A phenylalanine, its broad nonpolar ring flanked in sequence by a leucine and an arginine, sits on a helix of our target, a CBS domain containing protein from Chloroflexota.

Target sequence: MKNQRVADWMSTPAIVIAPTTTLAEAQRLMEQRRIRRLPVVENGKLIGIITRGDLRAAQPADTTLSYYEWRALLDRVTVVECMTRHVVTITPDASALDAARLMLTYKIGGLPVVDDEGRVIGIITESDLFRLQIALATGGEARDAERPTLICHHCGAVLRGRSLDTISRDDQCWRCHYHLHRCDNCRYFDSIACMLDRPERHTAIPGRDCPCFVYLVTQEQGAER

Starting minibinder: MAEMEREAYKLYDRIKEARKDGEKDIYEYYDVDNDDLDDGGSVSIEVYFDPKTDTLEIYFENDDDDELYLKSSNVSREDLKYILLFAAMM

The predicted pose of the binder on its target:
């Protein structure tokens, strides 16, 4: 882990929420994305973190409310009311060993990765470090084949731990801040033109907003066709 | 977490002795509840070592249905510690 960098193993772009996000919305997002923690960001700055444990602790005690009635009440409470404000963070150029020590020292399962400007650019978790340690112990035999490596085609930055379905219109590269939802990152763009060539399927919107966008997977080797 | 670290070192020492003996296999089962973590959870970890084939097998499962299987013949003391520590946190 000492020779491994946080940037190489973090999940990026980070899935983040606004302080006005309700607890119900945060819980749904955690379930849909299979994640246990969400950084809270306001004006591009990390202001807190909310965890699955925080959501469970927010449940009304001594109530006869049904599950659905309880979830409806959670639509009225925002994450800013329940979040942890003193967030332990790490930088992208820190070692994975530094991340491991922070997690074990503070008994936390994940660290927001922040840049020099305090922007959240990723998250590194115990699951990432577990996969890393398995890879080190087996000489790379343990692998996450379900999460192919993505790249930012503008700057070449490596993006790990994100599925193609999780790149939103507003997501930016952690290194160059270029929007990822663009034609030069798209499966259907050949460096010159869109291969789909169907005007009714494309709006006259910048490539960033294309409804047909599919991120180009970088696991294609230089093998001839 | 300090308890899992001690368990990992004990397990490594038993593997080391079983490797010298060459006869007696090792089976361990860890059922861990992490109520102290910020996201809480439970995990099961099964460990099997066969000194006759010099193989270590680790099976992991948590309550999110994440499963992992590791089979290796050359796990260091520190590798075993971190494998078990991070598995117990998941």
């Amino acid at each position: 882990m000492k020779n491994q960098r946080v940037a190489d193993w973090m999940s990026t772009p980070a899935i983040v929420i606004a302080p006005t996000t309700t607890l119900a919305e945060a819980q749904r997002l955690m379930e849909q994305r299979r994640i246990r923690r969400l950084p809270v960001v306001e004006n591009g700055k990390l202001i807190g973190i909310i965890t699955r444990g925080d959501l469970r602790a927010a449940q009304p005690a001594d109530t006869t409310l049904s599950y659905y009635e309880w979830r409806a009440l959670l639509d009225r409470v925002t994450v800013v009311e329940c979040m942890t404000r003193h967030v332990v963070t790490i930088t992208p150029d820190a070692s994975a060993l530094d991340a491991a020590r922070l997690m074990l020292t503070y008994k936390i399962g994940g660290l927001p990765v922040v840049d020099d400007e305090g922007r959240v650019i990723g998250i590194i978790t115990e699951s990432d470090l577990f996969r890393l340690q398995i890879a080190l112990a087996t000489g790379g035999e343990a692998r996450d084949a379900e999460r192919p490596t993505l790249i930012c085609h503008h700057c070449g930055a490596v993006l790990r731990g994100r599925s193609l379905d999780t790149i939103s219109r507003d997501d930016q590269c952690w290194r160059c801040h270029y929007h990822l939802h663009r034609c030069d990152n798209c499966r259907y763009f050949d460096s010159i033109a869109c291969m789909l060539d169907r005007p009714e399927r494309h709006t006259a919107i910048p490539g960033r907003d294309c409804p047909c966008f599919v991120y180009l997977v970088t696991q294609e080797q230089g093998a001839e066709r | 977490m300090a308890e899992m670290e001690r368990e990992a070192y004990k397990l490594y020492d038993r593997i080391k002795e079983a490797r010298k003996d060459g006869e007696k296999d090792i089976y361990e089962y860890y059922d861990v509840d992490n109520d102290d973590l910020d996201d809480g959870g439970s995990v099961s970890i099964e460990v099997y070592f066969d000194p006759k084939t010099d193989t270590l097998e680790i099976y992991f499962e948590n309550d999110d249905d994440d499963e992992l299987y590791l089979k290796s013949s050359n796990v260091s003391r520190e590798d075993l510690k971190y494998i078990l520590l991070f598995a117990a946190m998941m």

That phenylalanine is target F130. We follow a ranked series of binder candidates, each carrying one replacement and each compared with the working design, the best sequence up to that point. All structures, and all verdicts on whether a replacement strengthens, weakens or maintains binding, come from computation rather than measurement.

## Candidate 1: M90I

M90I, in the loop at the binder's C-terminus, is expected to hurt. A flexible side chain gives way to a stiffer, branched one. Neither version has a reliable placement on the target, so contacts cannot explain the result, and M90 stays.

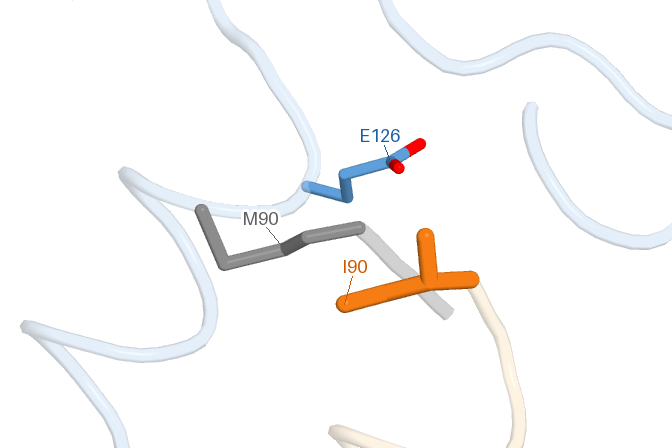
M90I near target E126, with the old binder laid onto the new pose, the old side chain in gray, the new one in orange and target residues in blue. These views use one predicted model apiece and draw its polar contacts as dashes; the text goes by what most predictions agree on, which may be fewer bonds.

## Candidate 2: D79M

In the binder's second helix, D79M is expected to hurt. It trades a negative charge for a longer, nonpolar side chain. The complex remains too uncertain to supply a structural reason, and the starting sequence is still the working design.

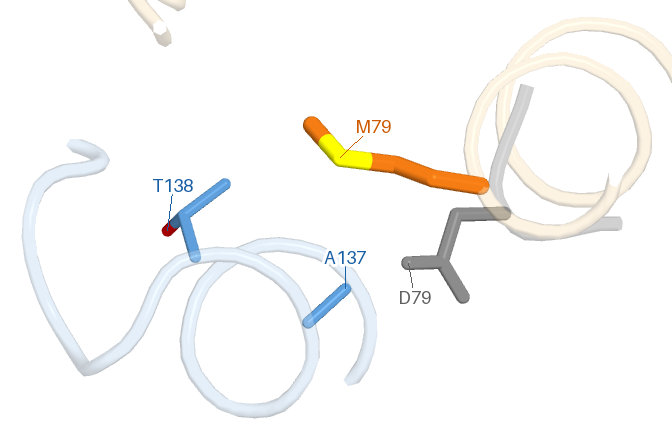
D79M near target A137 and T138, with the old binder laid onto the new pose.

## Candidate 3: L70G

L70G, in the binder's fourth strand, is expected to help greatly. The binder now takes a well-defined position, with G70 just grazing target F130 and I134.

Such light contact is unlikely to supply much attraction. More plausibly, the leucine is an obstacle, and glycine, with only a hydrogen for a side chain, lets the strand approach the target. L70G enters the working design.

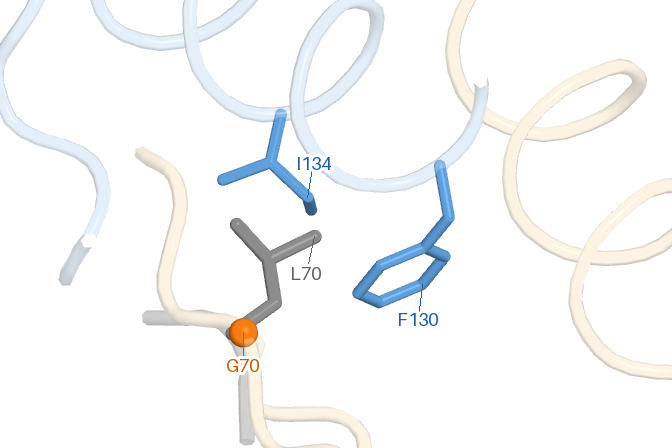
L70G near target F130 and I134, with the old binder laid onto the new pose.

## Candidate 4: D79V

Back in the second helix, D79V is expected to hurt badly. In the working design, D79 hydrogen bonds to target Q133; with valine, the binder has no dependable placement.

Valine's side chain cannot form that bond, and neither can the methionine tried earlier. Both results fit a preference for a polar residue here, although the earlier comparison has no trustworthy structure behind it. D79 is kept.

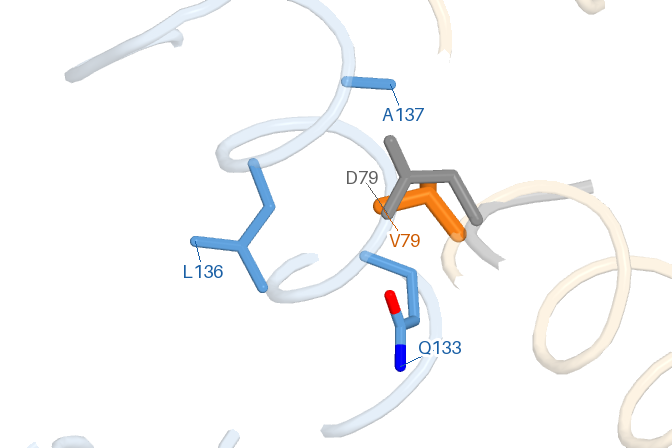
D79V with target Q133, L136 and A137.

## Candidate 5: D66W

The fourth-strand replacement D66W is expected to hurt substantially. Binder D66 only brushes target R36, yet with tryptophan the whole docking becomes uncertain. A bulky ring may be hard to accommodate, or a negative charge may be useful near the target's arginines. This candidate cannot separate the two ideas, and aspartate remains.

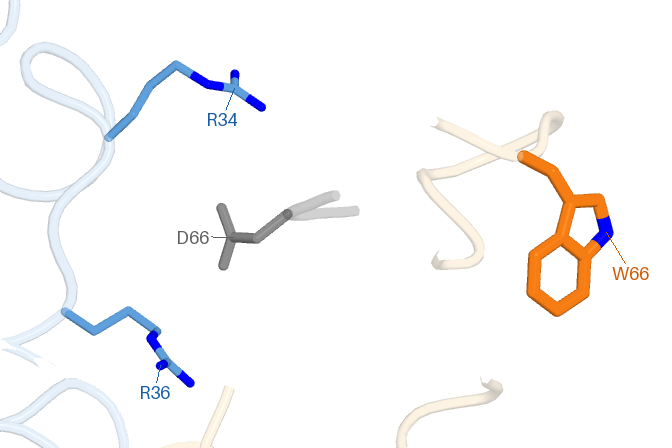
D66W near target R34 and R36, with the variant laid onto the earlier design's pose.

## Candidate 6: D65G

One position earlier in the binder, D65G is expected to help. Neither residue keeps a consistent contact with the target, so the interface offers no direct explanation. Position 65 lies in a run of acidic residues, where glycine might ease charge repulsion or let the backbone bend more comfortably. The working design now carries D65G and L70G.

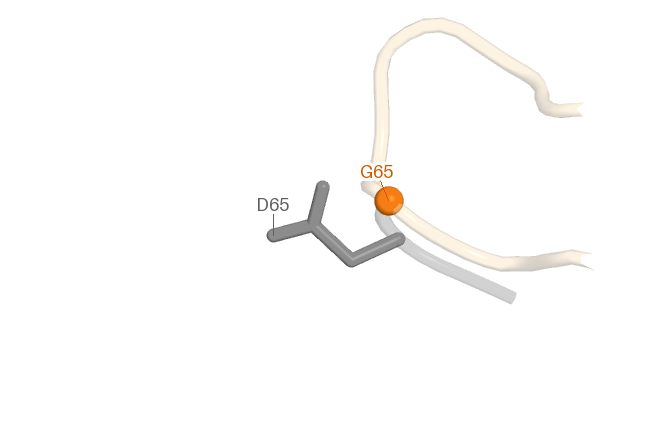
D65G, with no target residue close enough to be drawn.

## Candidate 7: K71E

Reversing a charge on the fourth strand with K71E is expected to hurt. Both versions make a backbone-to-backbone hydrogen bond with target E141, the kind that pairs neighboring strands. Since that bond survives, the cost may come from putting a negative side chain beside the target's glutamate. We retain K71.

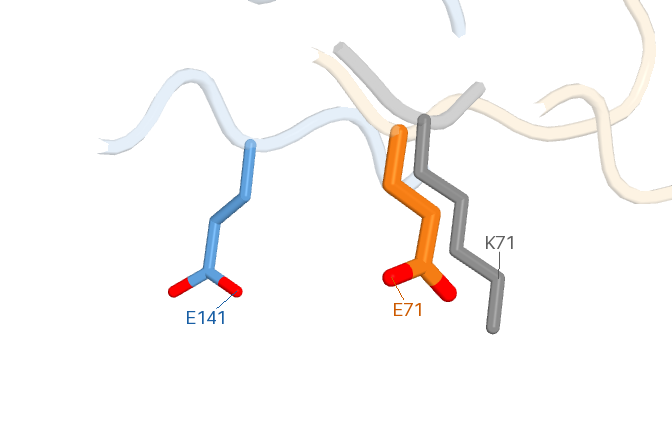
K71E beside target E141.

## Candidate 8: F86L

F86L, in the second helix, is expected to hurt considerably. Binder F86 rests against target M1, A100, L129 and F130. Leucine keeps L129 and F130 and reaches E126, but loses M1 and A100.

Contacts also shift elsewhere. Binder D39 gives up its hydrogen bond to the target's G53 backbone and its salt bridge to R56, pairing with R37 instead. Binder Y69 stops packing against target R143, while binder D38 and Y82 gain contact with target T51 and L97, respectively. In this sequence, the smaller side chain seems to seat the binder differently and less favorably. F86 stays.

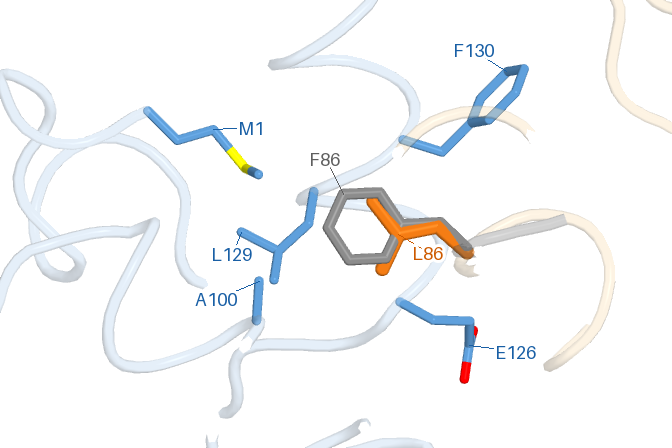
F86L with target M1, A100, E126, L129 and F130.

## Candidate 9: G70L

G70L puts leucine back in the fourth strand and is expected to hurt severely. Binder G70 lies lightly against target F130, I134, E141 and A142; with leucine, no reliable arrangement remains. This mirrors candidate 3, now with D65G present, and supports the inference that there is little room where the target's helix and strand meet. Glycine is retained.

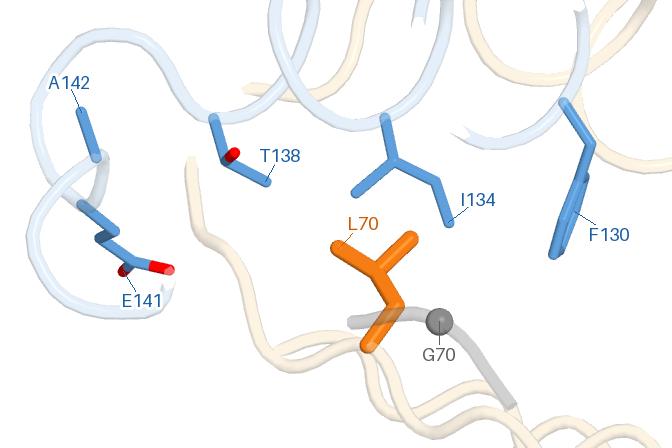
G70L with target F130, I134, T138, E141 and A142.

## Candidate 10: Y82N

With Y82N, the change to the second helix is expected to hurt a great deal. Binder Y82 packs against target M1 and Q133, whereas the asparagine variant cannot be placed with confidence. A short polar amide probably cannot cover the surface that the aromatic ring does. The working design keeps Y82.

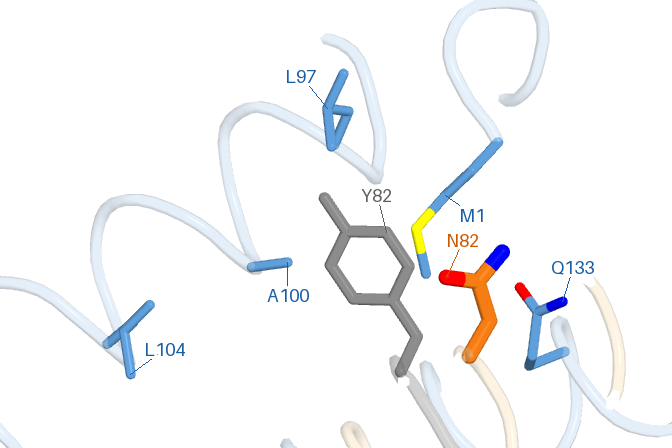
Y82N with target M1, L97, A100, L104 and Q133.

## Candidate 11: E67R

E67R, a charge reversal in the fourth strand, is expected to hurt. Neither side chain holds a lasting contact with the target, and new packing of binder M90 against target E126 and S127 does not explain a loss. Added positive charge may be unwelcome near an arginine-rich surface, but that is conjecture. E67 remains.

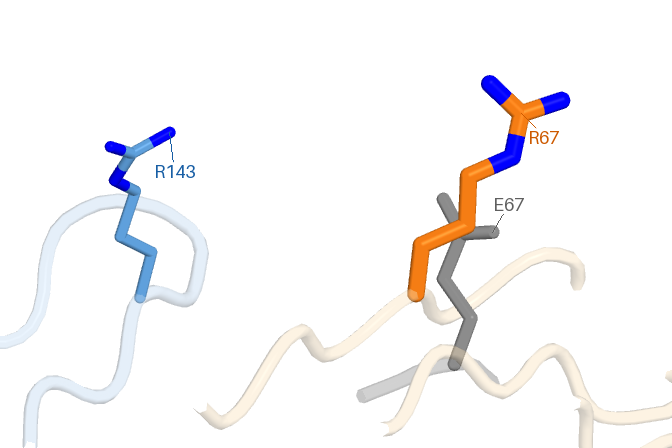
E67R near target R143.

## Candidate 12: F60I

In the binder's third strand, F60I is expected to help. Both side chains pack against target F130, but with isoleucine, binder A87 also reaches that ring. The smaller, still nonpolar residue may let F130 settle more snugly between the binder's sheet and helix. F60I joins D65G and L70G in the working design.

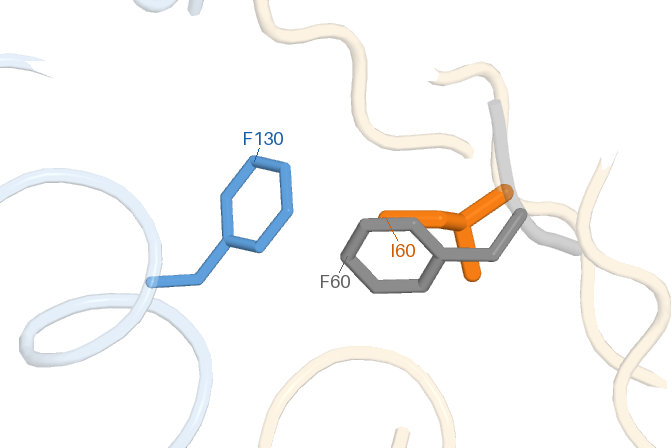
F60I beside target F130.

## Candidate 13: D38E

Lengthening an acidic loop residue through D38E is expected to make little difference. Both versions form a salt bridge with target R37, pack against I108 and hydrogen bond to the G109 backbone. Glutamate adds packing with target R37 and T51 but loses the backbone hydrogen bond to K107.

Elsewhere, binder D66 gains a salt bridge to target R34, while target R56 loses its salt bridge to binder D39 and its hydrogen bond to the G40 backbone. Gains and losses appear to cancel, and D38 stays.

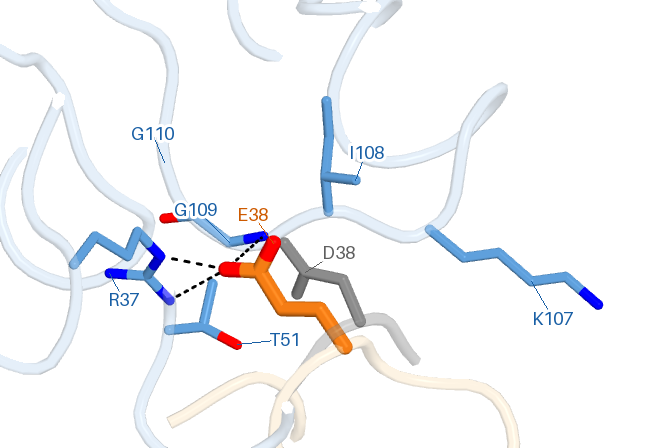
D38E with target R37, T51, K107, I108, G109 and G110.

## Candidate 14: M89S

Near the end of the second helix, M89S is expected to hurt sharply. Binder M89 lies against target M103 and E126, and with serine the complex is no longer well defined. Serine is probably too short and polar to stand in for methionine's long nonpolar chain, so M89 is kept.

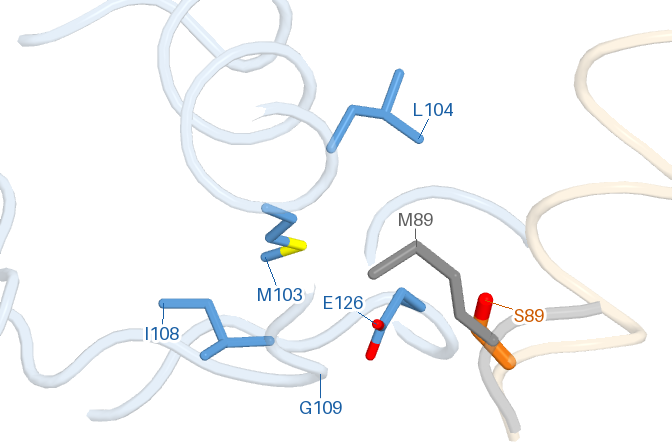
M89S with target M103, L104, I108, G109 and E126.

## Candidate 15: F86L

F86L, now made alongside I60, is expected to leave binding about unchanged. As before, leucine trades target M1 and A100 for E126 while keeping L129 and F130. This time binder Y82 gains packing with target L97 and L104, and binder M89 also reaches L104. Binder G40 loses its backbone hydrogen bond to target R56, and binder I83 loses contact with target F130.

Only F60I distinguishes this sequence from candidate 8, so the predicted cost of leucine depends on position 60. Perhaps I60 lets the helix repack without dislodging binder D39, whose contacts survive here. With no clear gain, F86 remains.

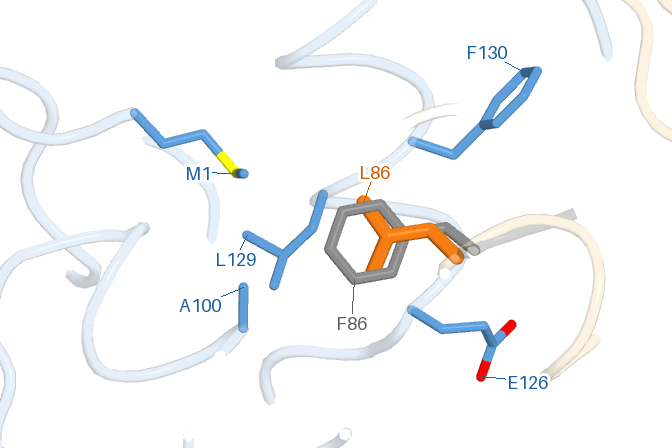
F86L among target M1, A100, E126, L129 and F130.

## The resulting design and the target's preferences

The best design of the series is candidate 12, which carries F60I, D65G and L70G and is predicted to bind far better than the start.

Final sequence: MAEMEREAYKLYDRIKEARKDGEKDIYEYYDVDNDDLDDGGSVSIEVYFDPKTDTLEIYIENDDGDELYGKSSNVSREDLKYILLFAAMM

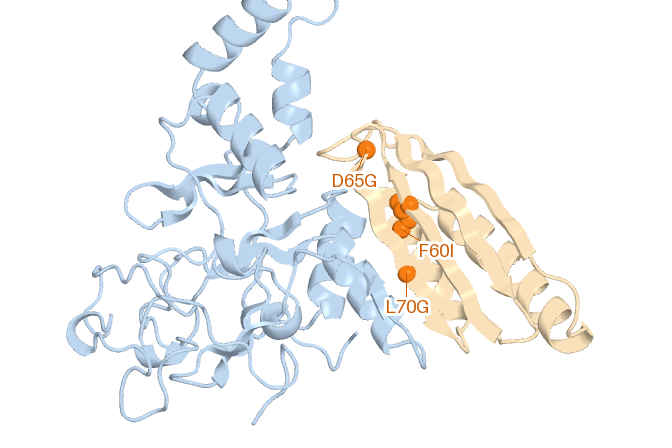
The whole final complex, with the target in pale blue, the binder in pale orange and the replacements F60I, D65G and L70G as orange spheres.

The predictions favor a nonpolar cradle for target F130, built from binder I58, I60, L68, I83, F86 and A87, with isoleucine preferred to phenylalanine at 60. Along the binder's helix, they favor large packing side chains at Y82 and M89 over small polar ones. Phenylalanine is the safer choice at 86, where leucine is tolerated only in the I60 background.

The binder's fourth strand pairs through the backbones of Y69, K71 and S73 with target R143, E141 and T138. Here the predictions favor glycine at binder positions 70 and 65, lysine over glutamate at 71, and glutamate over arginine at 67.

Around this core, acidic binder residues meet basic target residues in the model: D36 with K107, D38 with R37, D39 with R36 and R56, D64 with R52 and R56, and D66 with R52. Of these, only 38 and 66 are varied, and either acid serves at 38. Binder D79 adds a hydrogen bond to target Q133. Above all, the predictions favor keeping this rim polar and avoiding tryptophan at 66, nonpolar residues at 79 and bulk at 70.